The target is Glyoxalase I from Gammaproteobacteria, and the binder is an antibody Fv, with H: marking its heavy chain and L: its light chain; residues are numbered sequentially along each chain shown.

Target sequence: MKTSDPQENAVKKLLSELEVELRRQNLWESAPPSSHQLSSTEPFCVDTLSLPQWLQWIFIPRIKAIMDGGGVLPSNCEIAPYAEQVLPEVPEYTDRVQNLIEKIDTKLS
Starting binder: VH: QVQLVQSGAEVKKPGASVKLSCKASGYTFTIRSANWVRQAPGQGLEWIGRINLKTGETSYAQKFQGRATLTADESTSTAYMELSSLRSEDTAVYFCARPWRQKNQGLKEYWGQGTLVTVSS VL: DIQMTQSPSSLSASVGDRVTITCRASQSMSSPLNWYQQKPGKAPKLLIYATLRLPSGVPSRFSGSGSGTDFTLTISSLQPEDFATYYCQQLGIKPRTFGQGTKVEIK

Predicted structure:
């Protein structure tokens, strides 16, 4: 079932582009983190996951599930300030990942 | 070695506008944002706004919405801040701060030397 | 705008003391808080980013912690060069805001 919601269409496109870029940069993992890591209660799982891991295993699946279930997308999404601080620590990082995150924040503001 | 060089001190009358600049010089990678912060004499830090130099996207503290305008010229690595309808309480040192990010390194943040703006009749 | 309230507003301490400064957000926030050190006549210097990370060149006696509404800067053993004013800044909810500052003075 296709959505006609312009916001959801834009978010779907951006999430797809983000996945492509994470794969291109070798930041997309084939095996999930442990259940302990995924169970973190800290924001962004800052204690157990890198930001690329949090995007792949927590954020992207959560947003897709909301859209697939007809739910309300979150507002006031603020990943970009965190990404600006921590993405440079990731060896494979490029500015394109940051740019995509900024666009996602804008669409989920 | 990265330096942020800000424009010189300004003396303005109430009601006037001022436009300040902040240029990155020296060796730099992708410096994509600039934050503007002011400090009135004897007071704390006050965040004014931020601009992404590549996209032009801005955000402002509510207090400055409508009075502050941030612009940038990516090709010269220069950020600008214009503040309109100046009042005496706008007298402050105005700083620009720009994060620098390089692969496999933590965040480093560069601050300009500050520009004193004095608003008096 | 989210308000950031620092405690204490000022403190007196001796070299070698453990110093703790807190920053409380007016609402819960999920993402980064910075700490800045500023000496008179100088621009602020980034001391802590992402709540707990140290920039290169910042001594390990500085540490940050916290989440939600309550954040802490700790100096494990105060040194003469640490007498300064410290500011927190939240970046997790637009617009970014600073705390009012904490002045650390020699006793």
């Amino acid at each position: 079932m296709k959505t006609s919601d312009p916001q959801e269409n834009a978010v779907k496109k951006l999430l797809s582009e983000l996945e492509v870029e994470l794969r291109r940069q070798n930041l997309w993992e084939s095996a999930p983190p442990s259940s302990h890591q995924l169970s973190s209660t800290e924001p962004f799982c800052v204690d157990t996951l890198s930001l690329p891991q949090w995007l792949q295993w927590i954020f992207i699946p959560r947003i897709k599930a909301i859209m697939d279930g007809g739910g309300v997308l979150p507002s006031n999404c603020e990943i970009a300030p965190y990404a600006e601080q921590v993405l440079p620590e990731v060896p494979e990082y490029t500015d394109r990942v940051q740019n995509l995150i900024e666009k996602i924040d804008t669409k989920l503001s | 070695q990265v330096q942020l060089v800000q424009s010189g001190a300004e003396v303005k009358k109430p009601g006037a506008s001022v436009k300040l600049s902040c240029k990155a010089s020296g060796y730099t990678f992708t410096i994509r944002s600039a934050n503007w912060v002011r400090q009135a004499p004897g007071q704390g830090l006050e965040w004014i706004g931020r601009i992404n130099l590549k996209t032009g996207e801005t955000s402002y503290a509510q207090k400055f919405q409508g009075r502050a305008t941030l612009t940038a010229d990516e090709s010269t690595s220069t950020a600008y801040m214009e503040l309109s309808s100046l009042r005496s309480e706008d007298t402050a040192v105005y700083f620009c701060a720009r994060p620098w990010r390089q692969k496999n390194q933590g965040l480093k943040e560069y601050w300009g030397q500050g520009t004193l703006v004095t608003v008096s009749s | 705008d989210i308000q950031m309230t620092q405690s204490p507003s000022s403190l007196s301490a001796s070299v070698g003391d453990r110093v703790t400064i807190t920053c409380r957000a007016s609402q819960s926030m999920s993402s980064p808080l910075n700490w800045y050190q500023q000496k008179p006549g100088k621009a602020p210097k980034l001391l802590i980013y992402a709540t707990l990370r140290l920039p290169s060149g910042v001594p390990s006696r500085f540490s940050g912690s916290g989440s939600g509404t309550d954040f802490t800067l700790t100096i494990s053993s105060l040194q003469p060069e640490d007498f300064a004013t410290y500011y927190c800044q939240q970046l997790g909810i637009k617009p970014r805001t600073f705390g009012q500052g904490t002045k650390v003075e020699i006793k």

Everything below, structures and effects alike, is a structure prediction model's output, and nobody has measured any binding.

The first mutant carries L:S30A and L:S31T, neighbours in CDR-L1. In the baseline, L:Ser30 rests against target Pro43 and L:Ser31 against target Phe44. Computed binding stays about level, so the baseline is unchanged. L:Ala30 now makes only slight contact with Pro43 and Phe44, while L:Thr31 keeps Phe44 and reaches target Glu78. Elsewhere, H:Arg32 gains a salt bridge with target Asp95, but L:Arg53 loses its own with target Glu89. Those gains and losses may simply offset each other.

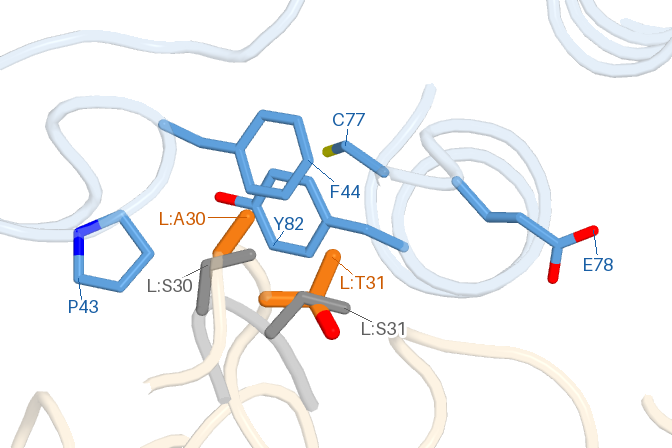
Close-up of L:S30A and L:S31T, with the old side chains in gray, the new ones in orange and target residues, including Pro43, Phe44 and Glu78, in blue. These views use one predicted model apiece and draw its polar contacts as dashes; the description keeps to bonds found in a majority of the models.

Next come H:S33A in CDR-H1 and L:A50P in CDR-L2. H:Ser33 has only a light touch on target Glu84, whereas the backbone of L:Ala50 hydrogen-bonds to target Gln85. This mutant scores below the baseline and is dropped. The model no longer places the binder with confidence, so there are no new contacts to read. One possible reason is that proline's backbone has less hydrogen-bonding capacity than alanine's, but the pair can't be separated.

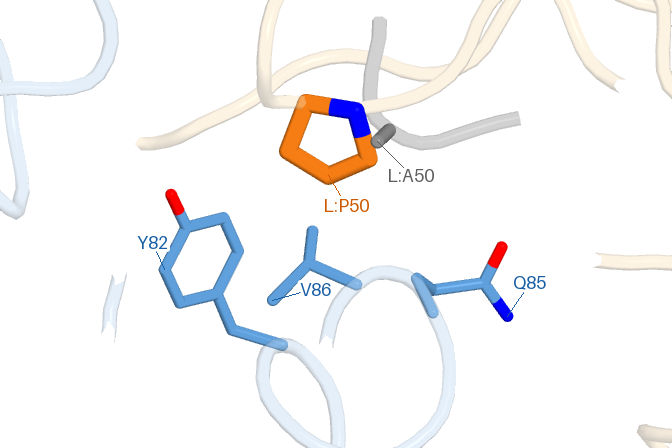
Close-up of L:A50P near target Tyr82, Gln85 and Val86.

The third mutant pairs L:N34G in CDR-L1 with L:Y49R in the light-chain framework. L:Asn34 hydrogen-bonds to target Gln85; L:Tyr49 lies against Gln85 and hydrogen-bonds to target Glu89. Predicted affinity decreases, and the baseline stands. Again the model can't settle on a placement. Glycine has no side chain to replace asparagine's hydrogen bond, and arginine lacks tyrosine's aromatic ring, so either mutation could plausibly contribute.

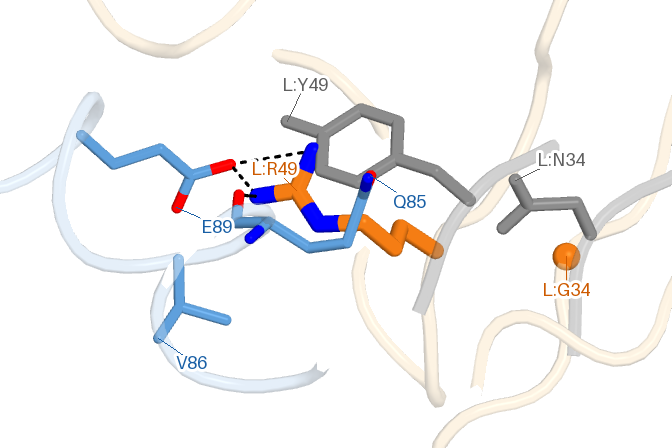
Close-up of L:Y49R and L:N34G near target Gln85, Val86 and Glu89.

Now H:K54E in CDR-H2 and L:R96Q in CDR-L3. Both old residues are marginal: H:Lys54 grazes target Asn99, and L:Arg96 grazes target Glu84. The mutant scores above the baseline, and both mutations carry forward. H:Glu54 still only grazes Asn99, but L:Gln96 hydrogen-bonds to target Glu78. H:Arg32 also gains packing and a salt bridge with target Asp95, and the backbone of H:Ser33 hydrogen-bonds to Glu84. The added polar contacts probably explain the gain, though how the two mutations share it is unknown.

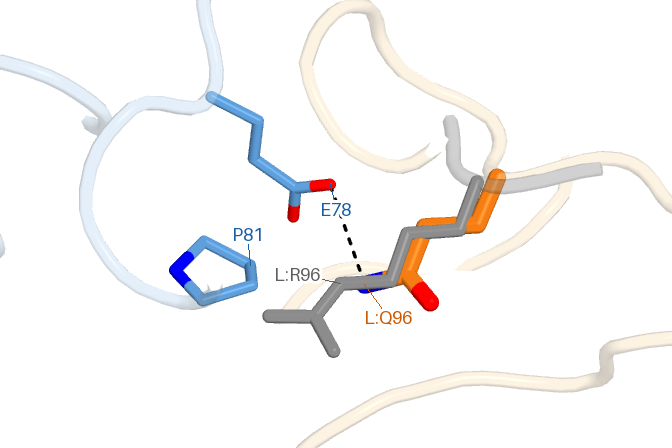
Close-up of L:R96Q near target Glu78 and Pro81, with the old binder laid onto the new pose.

On that new baseline, the next mutant has H:S59N in CDR-H2 and L:Y49N. H:Ser59 hydrogen-bonds to target Glu78, and L:Tyr49 keeps its contacts with Gln85 and Glu89. Computed binding goes down by a wide margin, and the baseline stays. No reliable pose emerges. Asparagine is polar but has no aromatic ring, which may matter at L:49; the role of H:S59N can't be isolated.

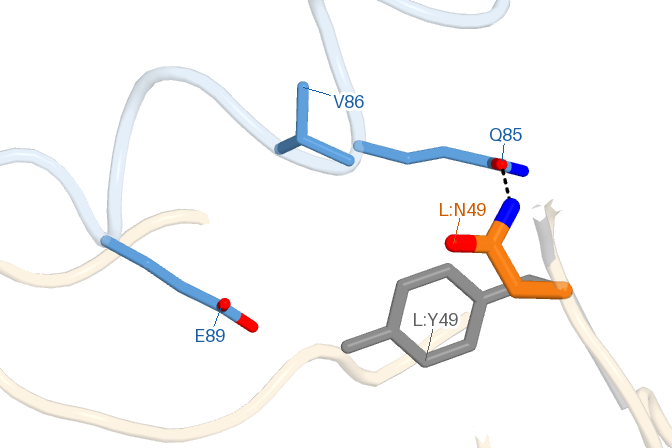
Close-up of L:Y49N near target Gln85, Val86 and Glu89.

Then H:E54L and H:R101Y, in CDR-H2 and CDR-H3. H:Glu54 does little, but H:Arg101 is busy: it lies along target Pro88 and Glu89, forms a salt bridge with Glu89 and hydrogen-bonds to the backbone of Gln85. The mutant scores level with the baseline, which is kept. H:Leu54 only brushes Asp95. H:Tyr101 packs against Glu84 and Pro88 and hydrogen-bonds to the backbone of Glu84, while H:Arg32 gains a hydrogen bond to target Tyr93. Tyrosine's ring and hydroxyl may make up for the lost charge pair.

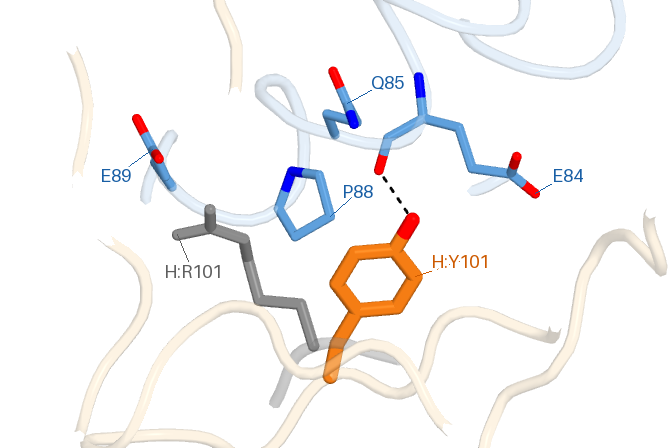
Close-up of H:R101Y near target Glu84, Gln85, Pro88 and Glu89.

H:R50M in CDR-H2 comes with L:L91M in CDR-L3. H:Arg50 forms salt bridges with target Glu84 and Glu102, and L:Leu91 sits against target Pro81. Together they are expected to hurt, and the baseline holds. The pose shifts: H:Met50 finds no steady partner, L:Met91 has only weak contact with Pro81 and Gln85, and H:Arg32 swaps its salt bridge from Asp95 to Glu102. Methionine is uncharged and can't replace arginine's charge pairing, a likely part of the cost.

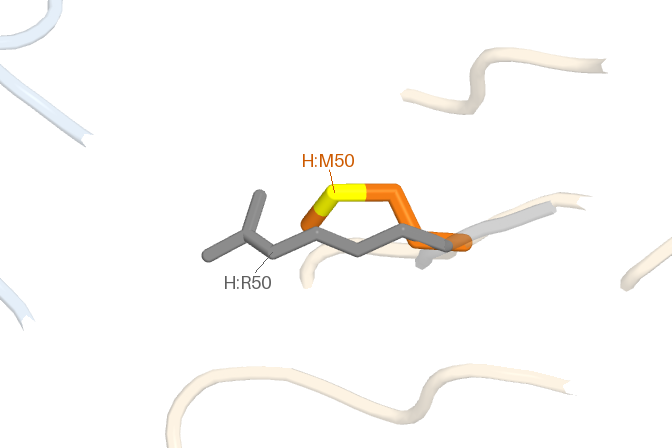
Close-up of H:R50M, with the old binder laid onto the new pose and no target residue close enough to be drawn.

The next mutant has a single mutation, L:Y49K, again replacing the tyrosine that meets Gln85 and Glu89. Predicted affinity decreases sharply, and the baseline survives. The pose isn't confident. Here the loss does belong to position 49: a positive charge near Glu89 evidently doesn't compensate in the model, and the missing aromatic ring is the likeliest reason.

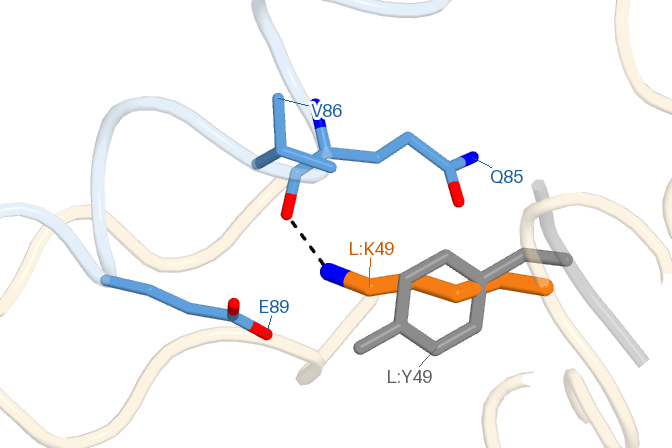
Close-up of L:Y49K near target Gln85, Val86 and Glu89.

H:R101I is now combined with L:A50Y. H:Arg101 has the contacts described earlier, including the salt bridge with Glu89, while L:Ala50 sits against target Tyr82. This mutant scores far below the baseline, so neither mutation is kept. With no trustworthy placement, the contacts can't assign blame. Isoleucine can neither pair with a charge nor hydrogen-bond through its side chain, and tyrosine is much bulkier than alanine; either could be the problem.

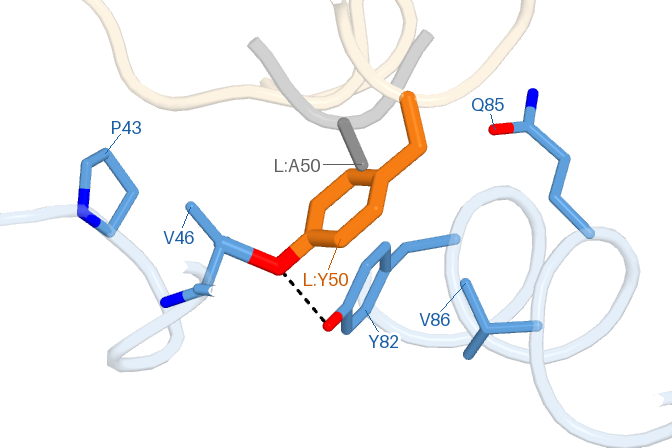
Close-up of L:A50Y near target Pro43, Val46, Tyr82, Gln85 and Val86.

L:S30A returns, this time alone. L:Ser30 now makes only slight contact with Pro43 and Phe44. Computed binding hardly moves, and the baseline remains. The backbone of L:Ala30 hydrogen-bonds with the backbone of Phe44, but the serine hydroxyl seems to have been contributing little.

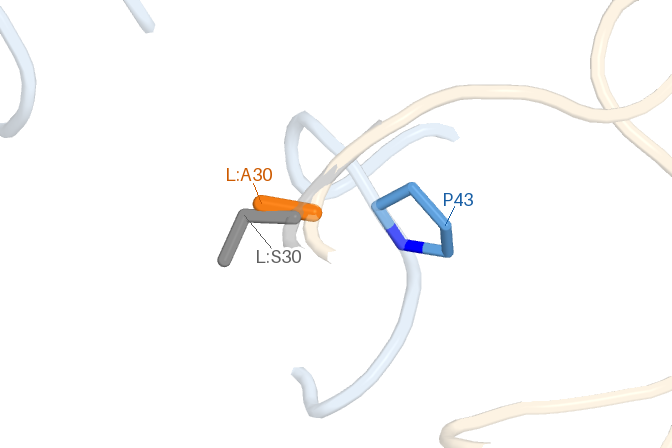
Close-up of L:S30A near target Pro43.

H:P99K in CDR-H3 and L:K94T in CDR-L3 follow. H:Pro99 packs on Glu84; L:Lys94 lies against target Asn76 and Glu78, with a backbone-to-backbone hydrogen bond to Asn76. The pair is expected to hurt badly, and the baseline stays put. The model offers no dependable pose. Threonine is shorter and uncharged, a poor stand-in for lysine beside a glutamate, but H:P99K may be just as responsible.

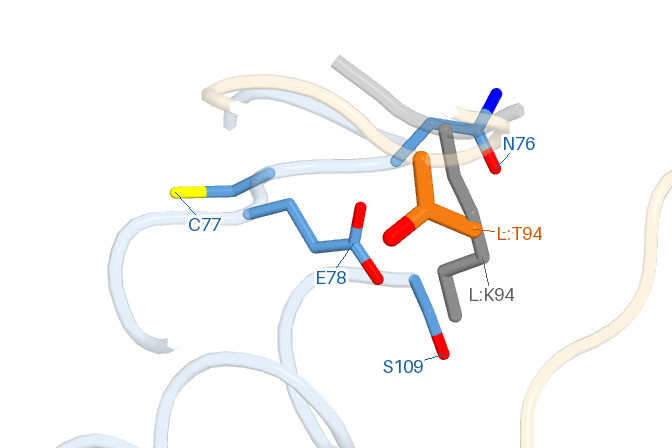
Close-up of L:K94T near target Asn76, Cys77, Glu78 and Ser109, with the mutant laid onto the earlier design's pose.

L:Q96Y is tested by itself, replacing the glutamine that hydrogen-bonds to Glu78. The mutant scores about the same, so the baseline keeps its glutamine. L:Tyr96 retains that hydrogen bond and adds packing on Pro81, as an aromatic residue can. Meanwhile H:Ser33 and H:Ser59 lose their hydrogen bonds to Glu84 and Glu78, which may cancel the benefit.

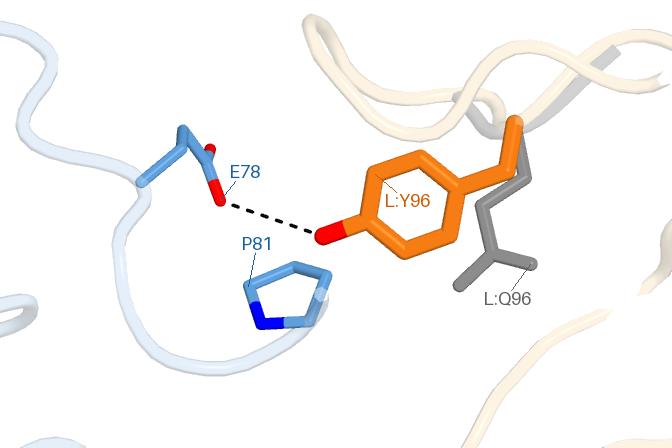
Close-up of L:Q96Y near target Glu78 and Pro81, with the old binder laid onto the new pose.

The next pair is L:A50E and L:K94R. L:Ala50 contacts Tyr82, and L:Lys94 contacts Asn76 and Glu78. Computed binding falls a long way, and the baseline is retained. No confident pose is available for comparison. Glutamate brings both bulk and negative charge to an acidic surface, a plausible fault; L:K94R preserves the positive charge, yet its own effect remains unknown.

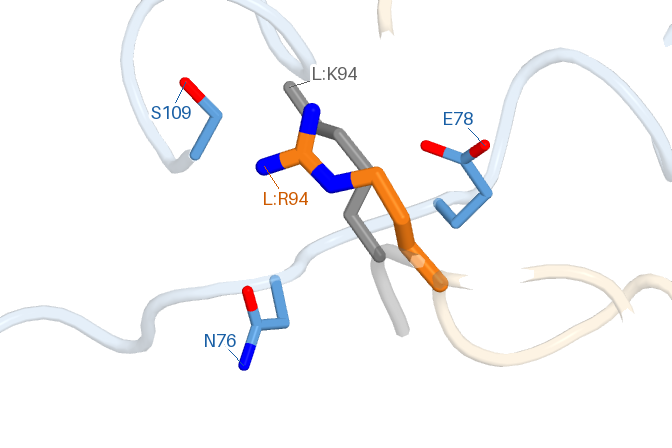
Close-up of L:K94R near target Asn76, Glu78 and Ser109.

H:R50I is joined by L:S31N. H:Arg50 still bridges to Glu84 and Glu102, while L:Ser31 barely meets Pro43 and Phe44. Predicted affinity decreases, and the baseline is unchanged. L:Asn31 actually gains contacts, lying against Phe44 and hydrogen-bonding to the backbone of Glu78. H:Ile50, however, only grazes Glu84. As with methionine, a neutral side chain gives up the charge pairing, the probable reason for the drop.

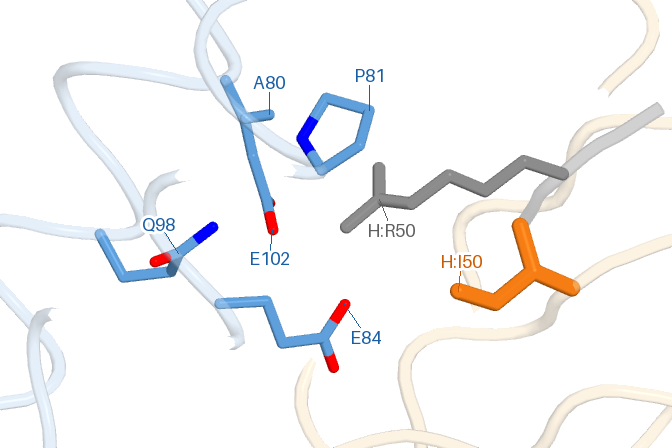
Close-up of H:R50I near target Ala80, Pro81, Glu84, Gln98 and Glu102.

H:P99N and L:S31D come next. H:Pro99 packs on Glu84, and L:Ser31 has its slight contact with Pro43 and Phe44. The mutant lands far below the baseline, which carries on. The placement is again unreliable. L:Asp31 adds negative charge near an acidic surface, and H:Asn99 gives up proline's nonpolar ring; the contacts don't say which matters more.

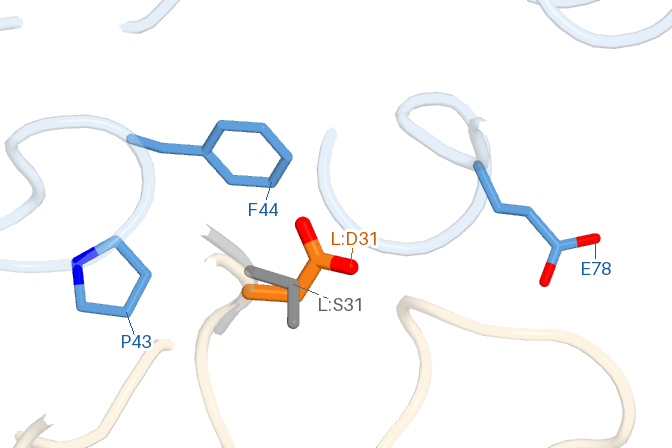
Close-up of L:S31D near target Pro43, Phe44 and Glu78.

H:E57I stands alone in CDR-H2. H:Glu57 sits close to target Glu102, two like charges side by side. Computed binding goes up, and isoleucine joins the baseline. H:Ile57 now packs on Glu102, although H:Arg32 loses its packing on Asp95. Removing the charge repulsion is the natural explanation, and the credit belongs to this one mutation.

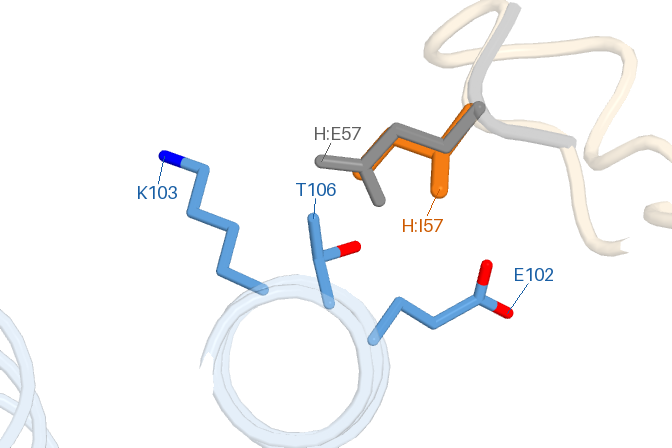
Close-up of H:E57I near target Glu102, Lys103 and Thr106.

Two more CDR-H2 mutations, H:N52Y and H:L53P, arrive together. H:Asn52 packs on and hydrogen-bonds to Glu102; H:Leu53 has no steady contact. This mutant scores above the baseline, and both mutations are kept. H:Tyr52 packs on target Ala80 as well as Glu102, H:Pro53 still touches nothing steadily, and H:Arg50 exchanges its salt bridges with Glu84 and Glu102 for one with Glu78. Tyrosine's larger surface may help, but the contribution of H:L53P is unresolved.

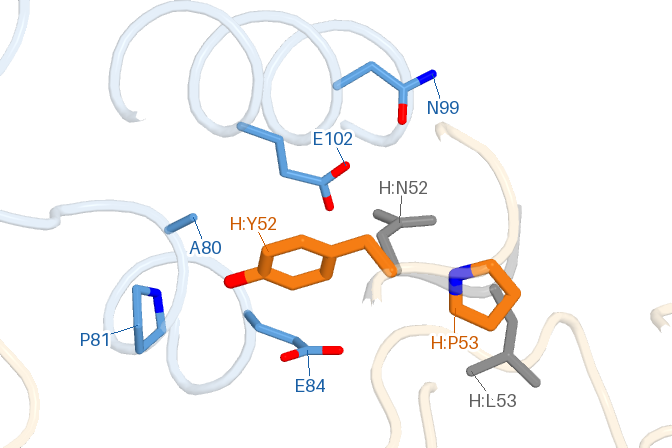
Close-up of H:N52Y and H:L53P near target Ala80, Pro81, Glu84, Asn99 and Glu102.

Last are L:S30F and L:P32V in CDR-L1. L:Ser30 has slight contact with Pro43 and Phe44; L:Pro32 packs on Phe44 and Tyr82. Predicted affinity increases, and both enter the baseline. L:Phe30 covers Pro43, Phe44 and target Trp54, while L:Val32 keeps its old partners and adds target Val46. More nonpolar contact with a greasy patch is the likely reason, with the credit shared.

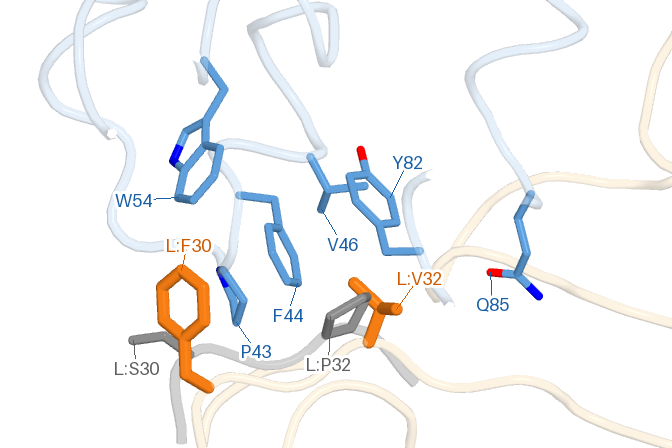
Close-up of L:P32V and L:S30F near target Pro43, Phe44, Val46, Trp54, Tyr82 and Gln85.

That last mutant is the overall best, and it scores far above the starting design. It carries H:N52Y, H:L53P, H:K54E, H:E57I, L:S30F, L:P32V and L:R96Q.

Final binder: VH: QVQLVQSGAEVKKPGASVKLSCKASGYTFTIRSANWVRQAPGQGLEWIGRIYPETGITSYAQKFQGRATLTADESTSTAYMELSSLRSEDTAVYFCARPWRQKNQGLKEYWGQGTLVTVSS VL: DIQMTQSPSSLSASVGDRVTITCRASQSMFSVLNWYQQKPGKAPKLLIYATLRLPSGVPSRFSGSGSGTDFTLTISSLQPEDFATYYCQQLGIKPQTFGQGTKVEIK

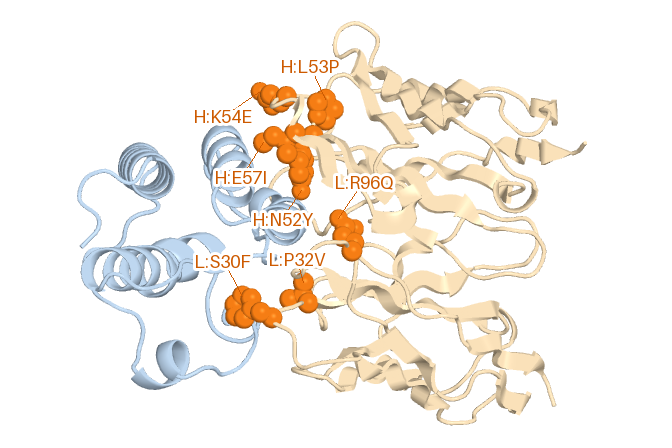
The whole final complex, with the target in pale blue, the binder in pale orange and the side chains that differ from the start as orange spheres.

So what does this target want? The predictions favor matching two different surfaces. Around Pro43, Phe44, Val46 and Trp54, they favor nonpolar side chains from CDR-L1: phenylalanine at L:30 and valine at L:32, tested only as a pair. Alanine at L:30 is merely neutral.

Along the acidic helices, they favor positive charge from the heavy chain. H:Arg32 bridges to Glu102 in the final model, H:Arg50 to Glu78 and H:Arg101 to Asp95. Neutral replacements at H:50 score lower both times, though always with a partner mutation. H:101 is more forgiving: tyrosine holds level in one pair, while isoleucine appears in a pair that falls far. At H:57, swapping glutamate for isoleucine is a clean gain, so a negative charge facing Glu102 is best avoided. Tyrosine at H:52 also looks favorable, with the caveat that it came with H:L53P.

L:Tyr49 is the position to leave alone. Lysine there is costly by itself, and the pairs containing arginine or asparagine also lose. Keeping L:Ala50, L:Lys94 and H:Pro99 is the cautious choice, since every mutant that changes them scores lower, but none of those changes was tested alone. L:96 tolerates either glutamine or tyrosine.